Client: The target is a bacterial FHA domain-containing protein, possibly just one domain of it. The site spans several strands and their neighbouring loops, and the binder is an antibody Fv.

Target: MWTLVVRKSPSLRAGAAFSFSTGAHALAGRAPETDIHLDDTFVSSKHALFEATPAGLQVEDLRSTNGTQVNGADISGARVLLPGDRVEIGDTVFEVEVR

Starting design: VH: EVKLHQSGAELVNPGASVKISCKAPGYTFLSYSFEWVKQRPGHGLEWIGEIYPINGATNYNEKFKDKATFTADTSSNTAYMQLSSLTSDDSAVYYCAKNYFAYWGQGTTVTVSS VL: DIELTQSPSSMYASLGERVTITCKASQDVSILFNWFQQKPGKSPKTLIYHLDMLMDGVPSRFSGSGSGQDYSLIISSLEFEDMGIYYCLQKYGLPWTFGGGTKLELK

Computed backbone of the complex, before any changes:
């Protein structure tokens, strides 16, 4: 099961986890109705979309103002993630695990 | 912008098979999935399934799991759908799509003679 | 399967009129919702993806919105080139499913 583990965040507890069964998805953003709510002024209302696909866990940047980084590099559109990858959205850092 | 190019129209006999191709630009071939869609009058649009070229993983609509087979060829940047055991119900326009259905191919008409 | 009920199935509208096409889902599908247009004899063309994100080159008179089970495509001022059939699509839950279409005709 693909899991995002919070390593660092201004609003989420370090060690908080978001788990994905195949076909599951989560919208990350500053808007209160998002699945992964990030209370962070550097985060767009609808910032990024995570999806557990048959190819793996994928993150897509939704044309956010400040971008989405994987292992320190900005992504363009979508990127398939590997275990141990780090995803940065604003000041929040997630680490990708398989549990 | 992603341009998808599909193979040409097919006129085939009942019981035969047909293989439809969908070519994508190399810079986008491995990203996202290829989606396959059937369109015929009176039945609307039906999702057939998808293939992820990066690892060959597939999802099939159960309705089509014994009808369609997907493959992908990285060397030619082309995804394929084979339709088997053709009947008149398989006469339709078939589309490929990519990037969460943001981009669509031009369609391939398959006509199964009666 | 997630059902998408599109309404109306056909409609007539005048040039310059505000047009609203609706799609009701059998459950909340979040932003995993697209709208596309198919003109006679042509392949589909996506207008809006991820609920409200306008494809490059699509006129700004098109917009999408929705929440819960209710989704809408809006044409703020109808143009002659907007005639055709409009479809909705969800990519929230397998299998992916389409609405039945709305044929938009000049009044």
């Amino acid at each position: 099961m693909w899991t995002l583990v919070v390593r660092k965040s201004p609003s989420l507890r370090a060690g908080a986890a978001f788990s994905f069964s195949t076909g599951a998805h989560a919208l990350a953003g500053r808007a209160p109705e998002t699945d992964i709510h990030l209370d962070d002024t550097f985060v767009s209302s609808k910032h990024a979309l995570f999806e557990a696909t048959p190819a793996g866990l994928q993150v897509e940047d939704l044309r956010s103002t400040n971008g989405t980084q994987v292992n320190g590099a900005d992504i363009s559109g979508a990127r398939v993630l590997l275990p141990g990858d780090r995803v940065e959205i604003g000041d929040t850092v997630f680490e990708v695990e398989v549990r | 912008e992603v341009k998808l190019h599909q193979s040409g129209a097919e006129l085939v006999n009942p019981g035969a098979s047909v293989k439809i191709s969908c070519k994508a630009p190399g810079y986008t071939f491995l990203s996202y999935s290829f989606e396959w869609v059937k369109q015929r009058p009176g039945h609307g649009l039906e999702w057939i399934g998808e293939i992820y070229p990066i690892n060959g993983a597939t999802n099939y609509n159960e309705k089509f799991k014994d009808k369609a087979t997907f493959t992908a060829d990285t060397s030619s940047n082309t995804a394929y759908m084979q339709l088997s055991s053709l009947t008149s119900d398989d006469s339709a326009v078939y589309y490929c799509a990519k990037n969460y259905f943001a981009y669509w191919g031009q369609g391939t008409t398959v006509t199964v003679s009666s | 399967d997630i059902e998408l009920t599109q309404s109306p199935s056909s409609m007539y509208a005048s040039l310059g009129e505000r047009v609203t096409i609706t799609c009701k889902a059998s459950q909340d599908v979040s932003i995993l919702f697209n709208w596309f247009q198919q003109k006679p004899g042509k392949s589909p063309k996506t207008l809006i993806y991820h609920l409200d994100m306008l494809m490059d080159g699509v006129p700004s008179r098109f917009s999408g919105s929705g929440s819960g089970q209710d989704y809408s495509l809006i044409i703020s001022s109808l143009e002659f080139e907007d005639m055709g059939i409009y479809y909705c699509l969800q990519k929230y839950g397998l299998p992916w499913t389409f609405g039945g279409g709305t044929k938009l005709e000049l009044k």

Consultant: All structures and binding effects here are computed, and would take experiments to confirm. H: and L: mark the binder's heavy and light chains, target residues have no prefix, and each chain is numbered sequentially.

Client: Is L:Leu32 to Ile predicted to strengthen or weaken binding?

Consultant: It is predicted to strengthen it, so this candidate becomes the working design. In CDR-L1, Ile keeps Leu's contact with His25 and adds Leu49, suggesting that its branching fits better. Elsewhere, L:Tyr49 gains a hydrogen bond to Glu60 and H:Tyr100 settles against Glu51, while H:Asn55 loses its bond to the Pro54 backbone.

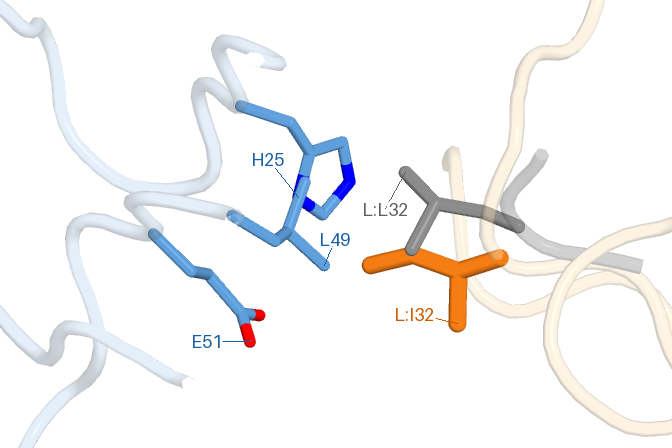
L:Leu32 to Ile, with the old side chain gray, the new one orange, and target residues His25, Leu49 and Glu51 blue. Dashes in these pictures mark polar contacts in a single prediction; the discussion ignores those that don't recur across predictions.

Client: Would H:Tyr52 to Gly be expected to raise or lower binding?

Consultant: Lower it sharply, most likely. The CDR-H2 ring lies against Thr53, Pro54 and Ala55, whereas Gly only grazes the last two. New contacts elsewhere apparently cannot make up for the missing ring.

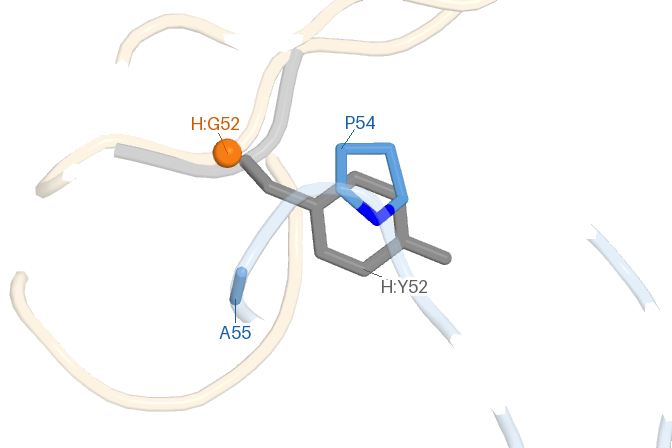
H:Tyr52 to Gly near Pro54 and Ala55, with the old binder overlaid on the new pose.

Client: Would H:Tyr32 to Gln with L:Leu51 to Met bind better or worse than the working design?

Consultant: Far worse, by prediction. H:Tyr32 in CDR-H1 hydrogen-bonds to Glu60 and the Ala78 backbone, and rests against both residues and Gly77. Gln keeps only packing against Ala78, and L:Tyr49 also leaves Glu60. In CDR-L2, Met brushes Lys46 where Leu has no lasting contact. Losing Tyr is the likelier cause, but neither substitution is tested alone.

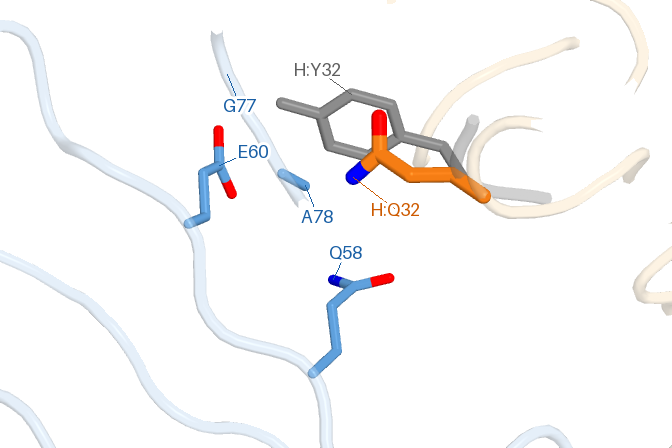
H:Tyr32 to Gln, with Gln58, Glu60, Gly77 and Ala78.

Client: What is the net effect of H:Tyr52 to Trp?

Consultant: Essentially none on predicted binding, so Tyr stays. Trp covers the same stretch from Thr53 to Ala55, suggesting that either aromatic face suits this loop.

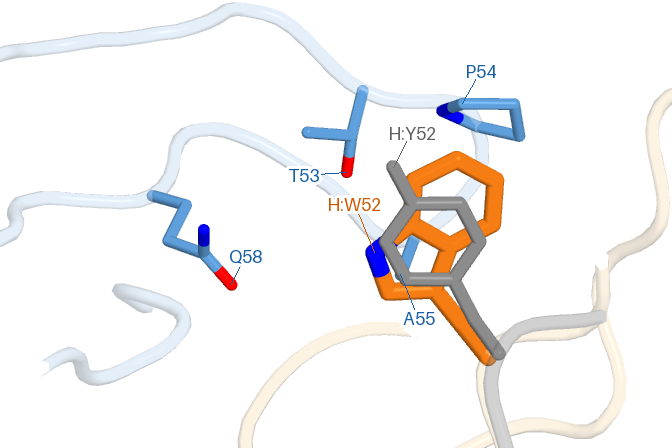
H:Tyr52 to Trp, with Thr53, Pro54, Ala55 and Gln58.

Client: Would H:Asn99 to Pro disrupt binding?

Consultant: Yes, modelled binding is badly disrupted. Neither residue keeps contact with the target, yet H:Tyr32 and L:Tyr49 lose their hydrogen bonds to Glu60, and H:Tyr100 its packing against Glu51. Proline's constrained backbone may distort CDR-H3.

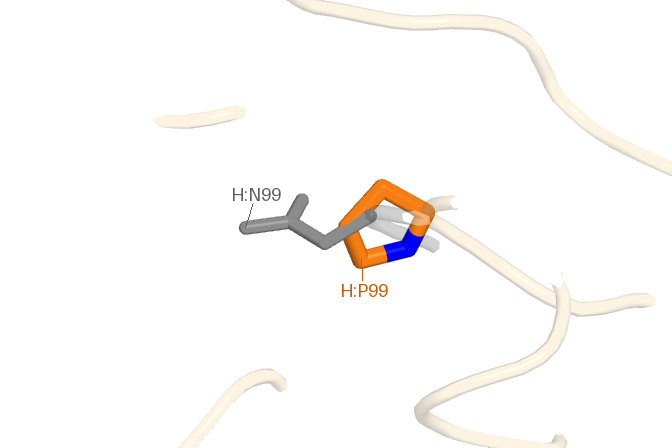
H:Asn99 to Pro, with no target residue close enough to draw.

Client: Is H:Ser31 to Thr with L:Met55 to Leu an improvement?

Consultant: Yes, a predicted improvement, and both join the working design. Thr in CDR-H1 skims Ala78 just as Ser does, and neither Met nor Leu in CDR-L2 steadily engages the target. H:Asn55 gains a hydrogen bond to the Ala55 backbone, but the contacts don't reveal which substitution helps.

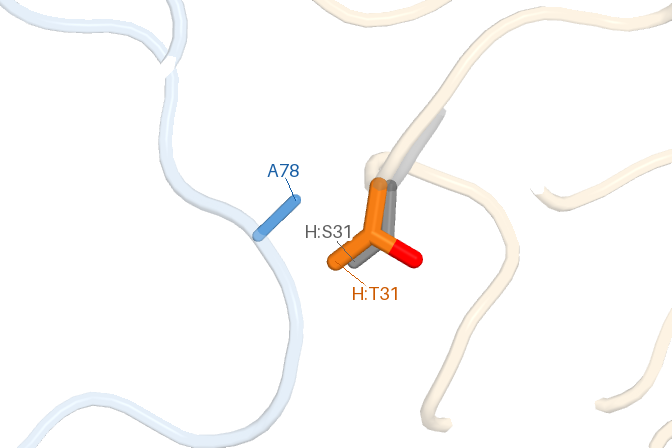
H:Ser31 to Thr, beside Ala78.

Client: Is H:Tyr32 to Phe predicted to strengthen or weaken binding?

Consultant: It is predicted to weaken it. Phe still sits against Glu60, Gly77 and Ala78, but lacks the hydroxyl that bonds to the Glu60 carboxylate. That bond probably matters, though light-chain contacts with His25 and Leu49 are lost too.

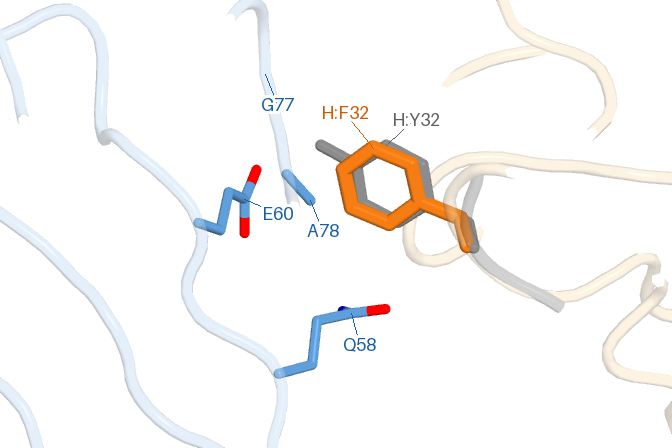
H:Tyr32 to Phe, with Gln58, Glu60, Gly77 and Ala78.

Client: Should we expect H:Tyr100 to Arg to raise or lower binding?

Consultant: Expect it to fall steeply. This CDR-H3 Tyr hydrogen-bonds to Glu51 and Gln58 and lies against Glu51 and Glu60. The Arg candidate cannot be placed reliably on the target, so its contacts are unknown. Even beside glutamates, positive charge seems no replacement for the ring and hydroxyl.

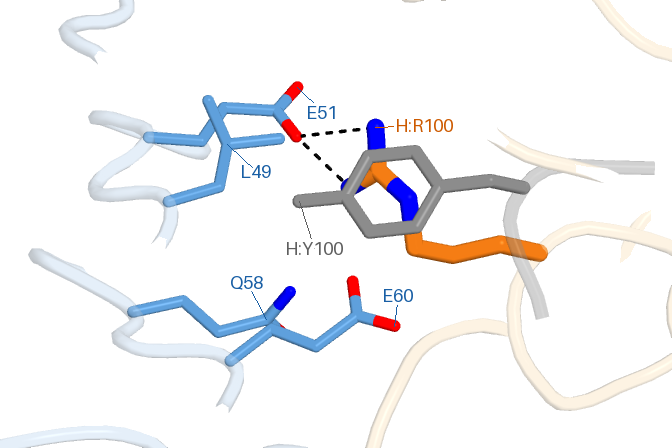
H:Tyr100 to Arg, with Leu49, Glu51, Gln58 and Glu60.

Client: Would H:Tyr52 to Lys with H:Tyr100 to His bind better or worse?

Consultant: Much worse than the working design, as computed. The candidate gives up both the ring against Pro54 and the hydroxyl serving Glu51 and Gln58. No dependable binding arrangement emerges, and the blame cannot be divided.

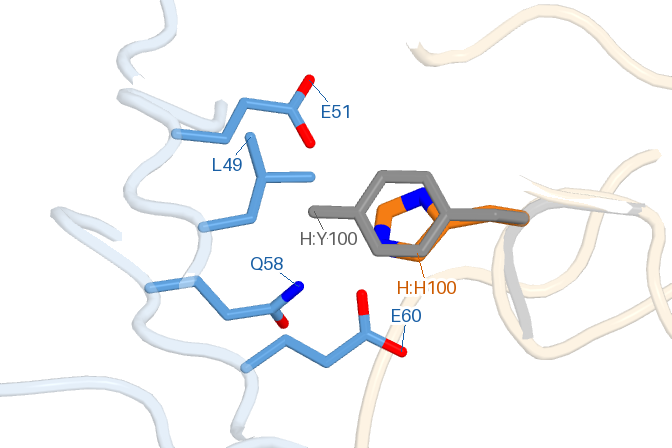
H:Tyr100 to His near Glu51, Gln58 and Glu60, with the candidate overlaid on the earlier pose.

Client: What is the net effect of H:Tyr32 to Glu?

Consultant: A large net loss in predicted binding. Glu abandons Tyr's contacts with Glu60 and Gly77 and scarcely reaches Ala78, while H:Asn55 and L:Tyr49 lose hydrogen bonds. Repulsion from Glu60 may compound the loss of the ring.

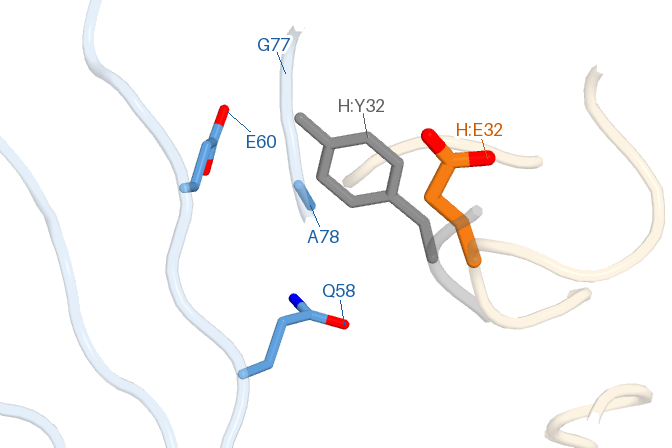
H:Tyr32 to Glu, with Gln58, Glu60, Gly77 and Ala78.

Client: Would H:Asn55 to Phe disrupt binding?

Consultant: Yes, binding is expected to suffer. Both side chains meet Ala55 from CDR-H2, but Phe cannot reproduce Asn's hydrogen bond to its backbone, a plausible reason for the loss. L:Tyr49 also stops packing against Glu60.

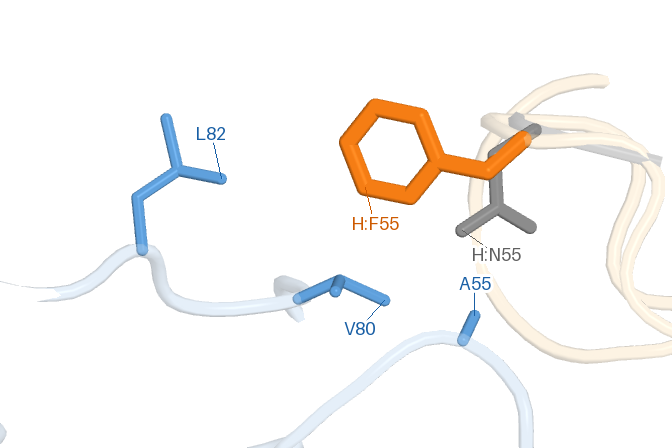
H:Asn55 to Phe, with Ala55, Val80 and Leu82.

Client: Is H:Tyr52 to Glu with H:Tyr100 to His an improvement?

Consultant: No, a large predicted regression, with no trustworthy placement on the target. Glu replaces the ring covering Thr53 to Ala55, and the shorter His may not reach Glu51 and Gln58. Either or both could be responsible.

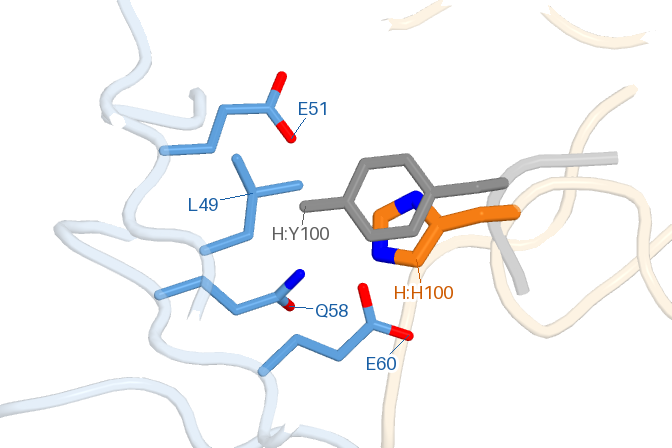
H:Tyr100 to His near Leu49, Glu51, Gln58 and Glu60, with this candidate superimposed on the earlier pose.

Client: Is H:Tyr52 to Gln predicted to strengthen or weaken binding?

Consultant: It is predicted to weaken it greatly. The complex is too uncertain to read new contacts from. Taken with Gly and Trp, this suggests that the loop around Pro54 needs a broad ring, which a flexible polar chain cannot imitate.

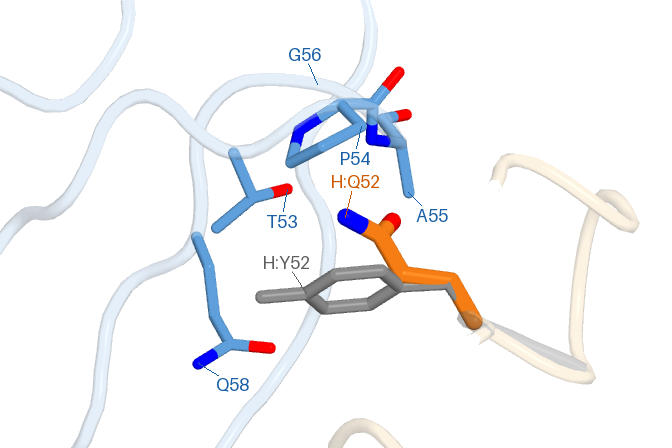
H:Tyr52 to Gln near Thr53, Pro54 and Ala55, with the candidate overlaid on the earlier pose.

Client: Would H:Thr58 to Ser raise or lower binding?

Consultant: Neither; predicted binding stays about level, and Thr remains. Both residues only brush Pro54 from CDR-H2, so Thr's methyl probably contributes little.

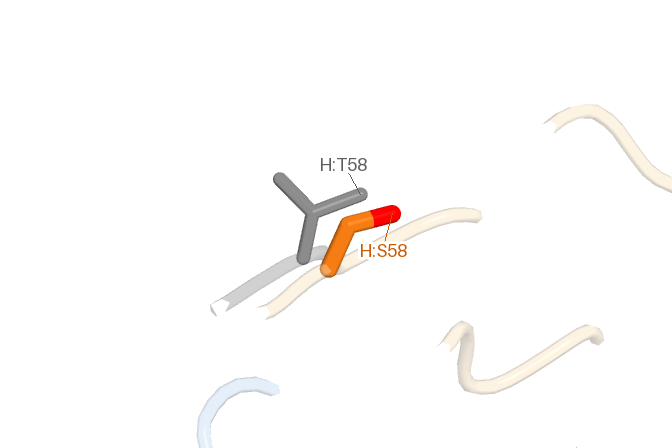
H:Thr58 to Ser, with no target residue within drawing range.

Client: Would L:Pro95 to Val bind better or worse than the working design?

Consultant: Far better, by prediction, and it is carried forward. Neither residue has a lasting target contact, but nearby L:Leu94 now meets Thr22 and Gly23, and L:Lys91 adds packing against Glu51. Removing proline may let CDR-L3 settle more favorably. The gain comes despite lost packing of H:Tyr100 with Glu51 and L:Ile32 with His25, and a lost hydrogen bond from L:Tyr49 to Glu60.

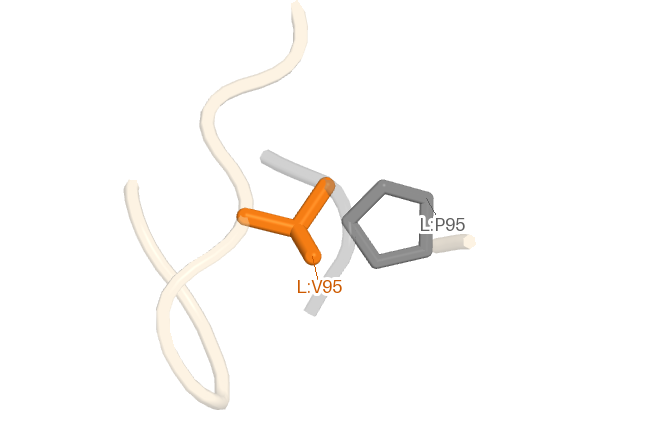
L:Pro95 to Val, with no target residue near enough to show.

Client: Which design is best overall?

Consultant: The one combining H:Ser31 to Thr, L:Leu32 to Ile, L:Met55 to Leu and L:Pro95 to Val. It is predicted to bind far better than the start, with a confidently modelled interface.

Final design: VH: EVKLHQSGAELVNPGASVKISCKAPGYTFLTYSFEWVKQRPGHGLEWIGEIYPINGATNYNEKFKDKATFTADTSSNTAYMQLSSLTSDDSAVYYCAKNYFAYWGQGTTVTVSS VL: DIELTQSPSSMYASLGERVTITCKASQDVSIIFNWFQQKPGKSPKTLIYHLDMLLDGVPSRFSGSGSGQDYSLIISSLEFEDMGIYYCLQKYGLVWTFGGGTKLELK

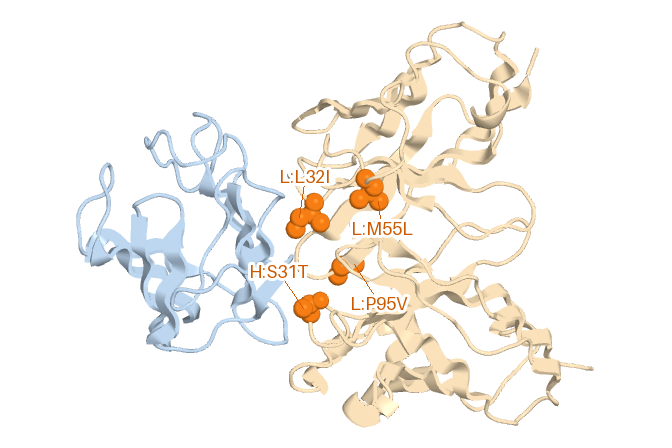
The final complex, with the target pale blue, the binder pale orange and the substituted side chains as orange spheres.

Client: What does this target want from a binder?

Consultant: The predictions favor aromatic heavy-chain anchors: H:Tyr32 bonding to Glu60, H:Tyr100 bonding to Glu51 and Gln58, and Tyr or Trp at H:52 covering Thr53 to Ala55. Beside them, H:Asn55 offers a polar group to the target backbone.

In the light chain, they favor Ile at L:32 against Leu49, and Val over Pro at L:95. The final model also has salt bridges from L:Lys91 to Glu51, L:Asp52 to Lys46 and L:Asp56 to Arg63, though no candidate tests these. H:Thr31 and L:Leu55 are supported only as a pair.

The predictions argue against trading the anchor rings for small, flexible or charged residues, removing the H:Tyr32 hydroxyl, and placing Phe at H:55 or Pro at H:99.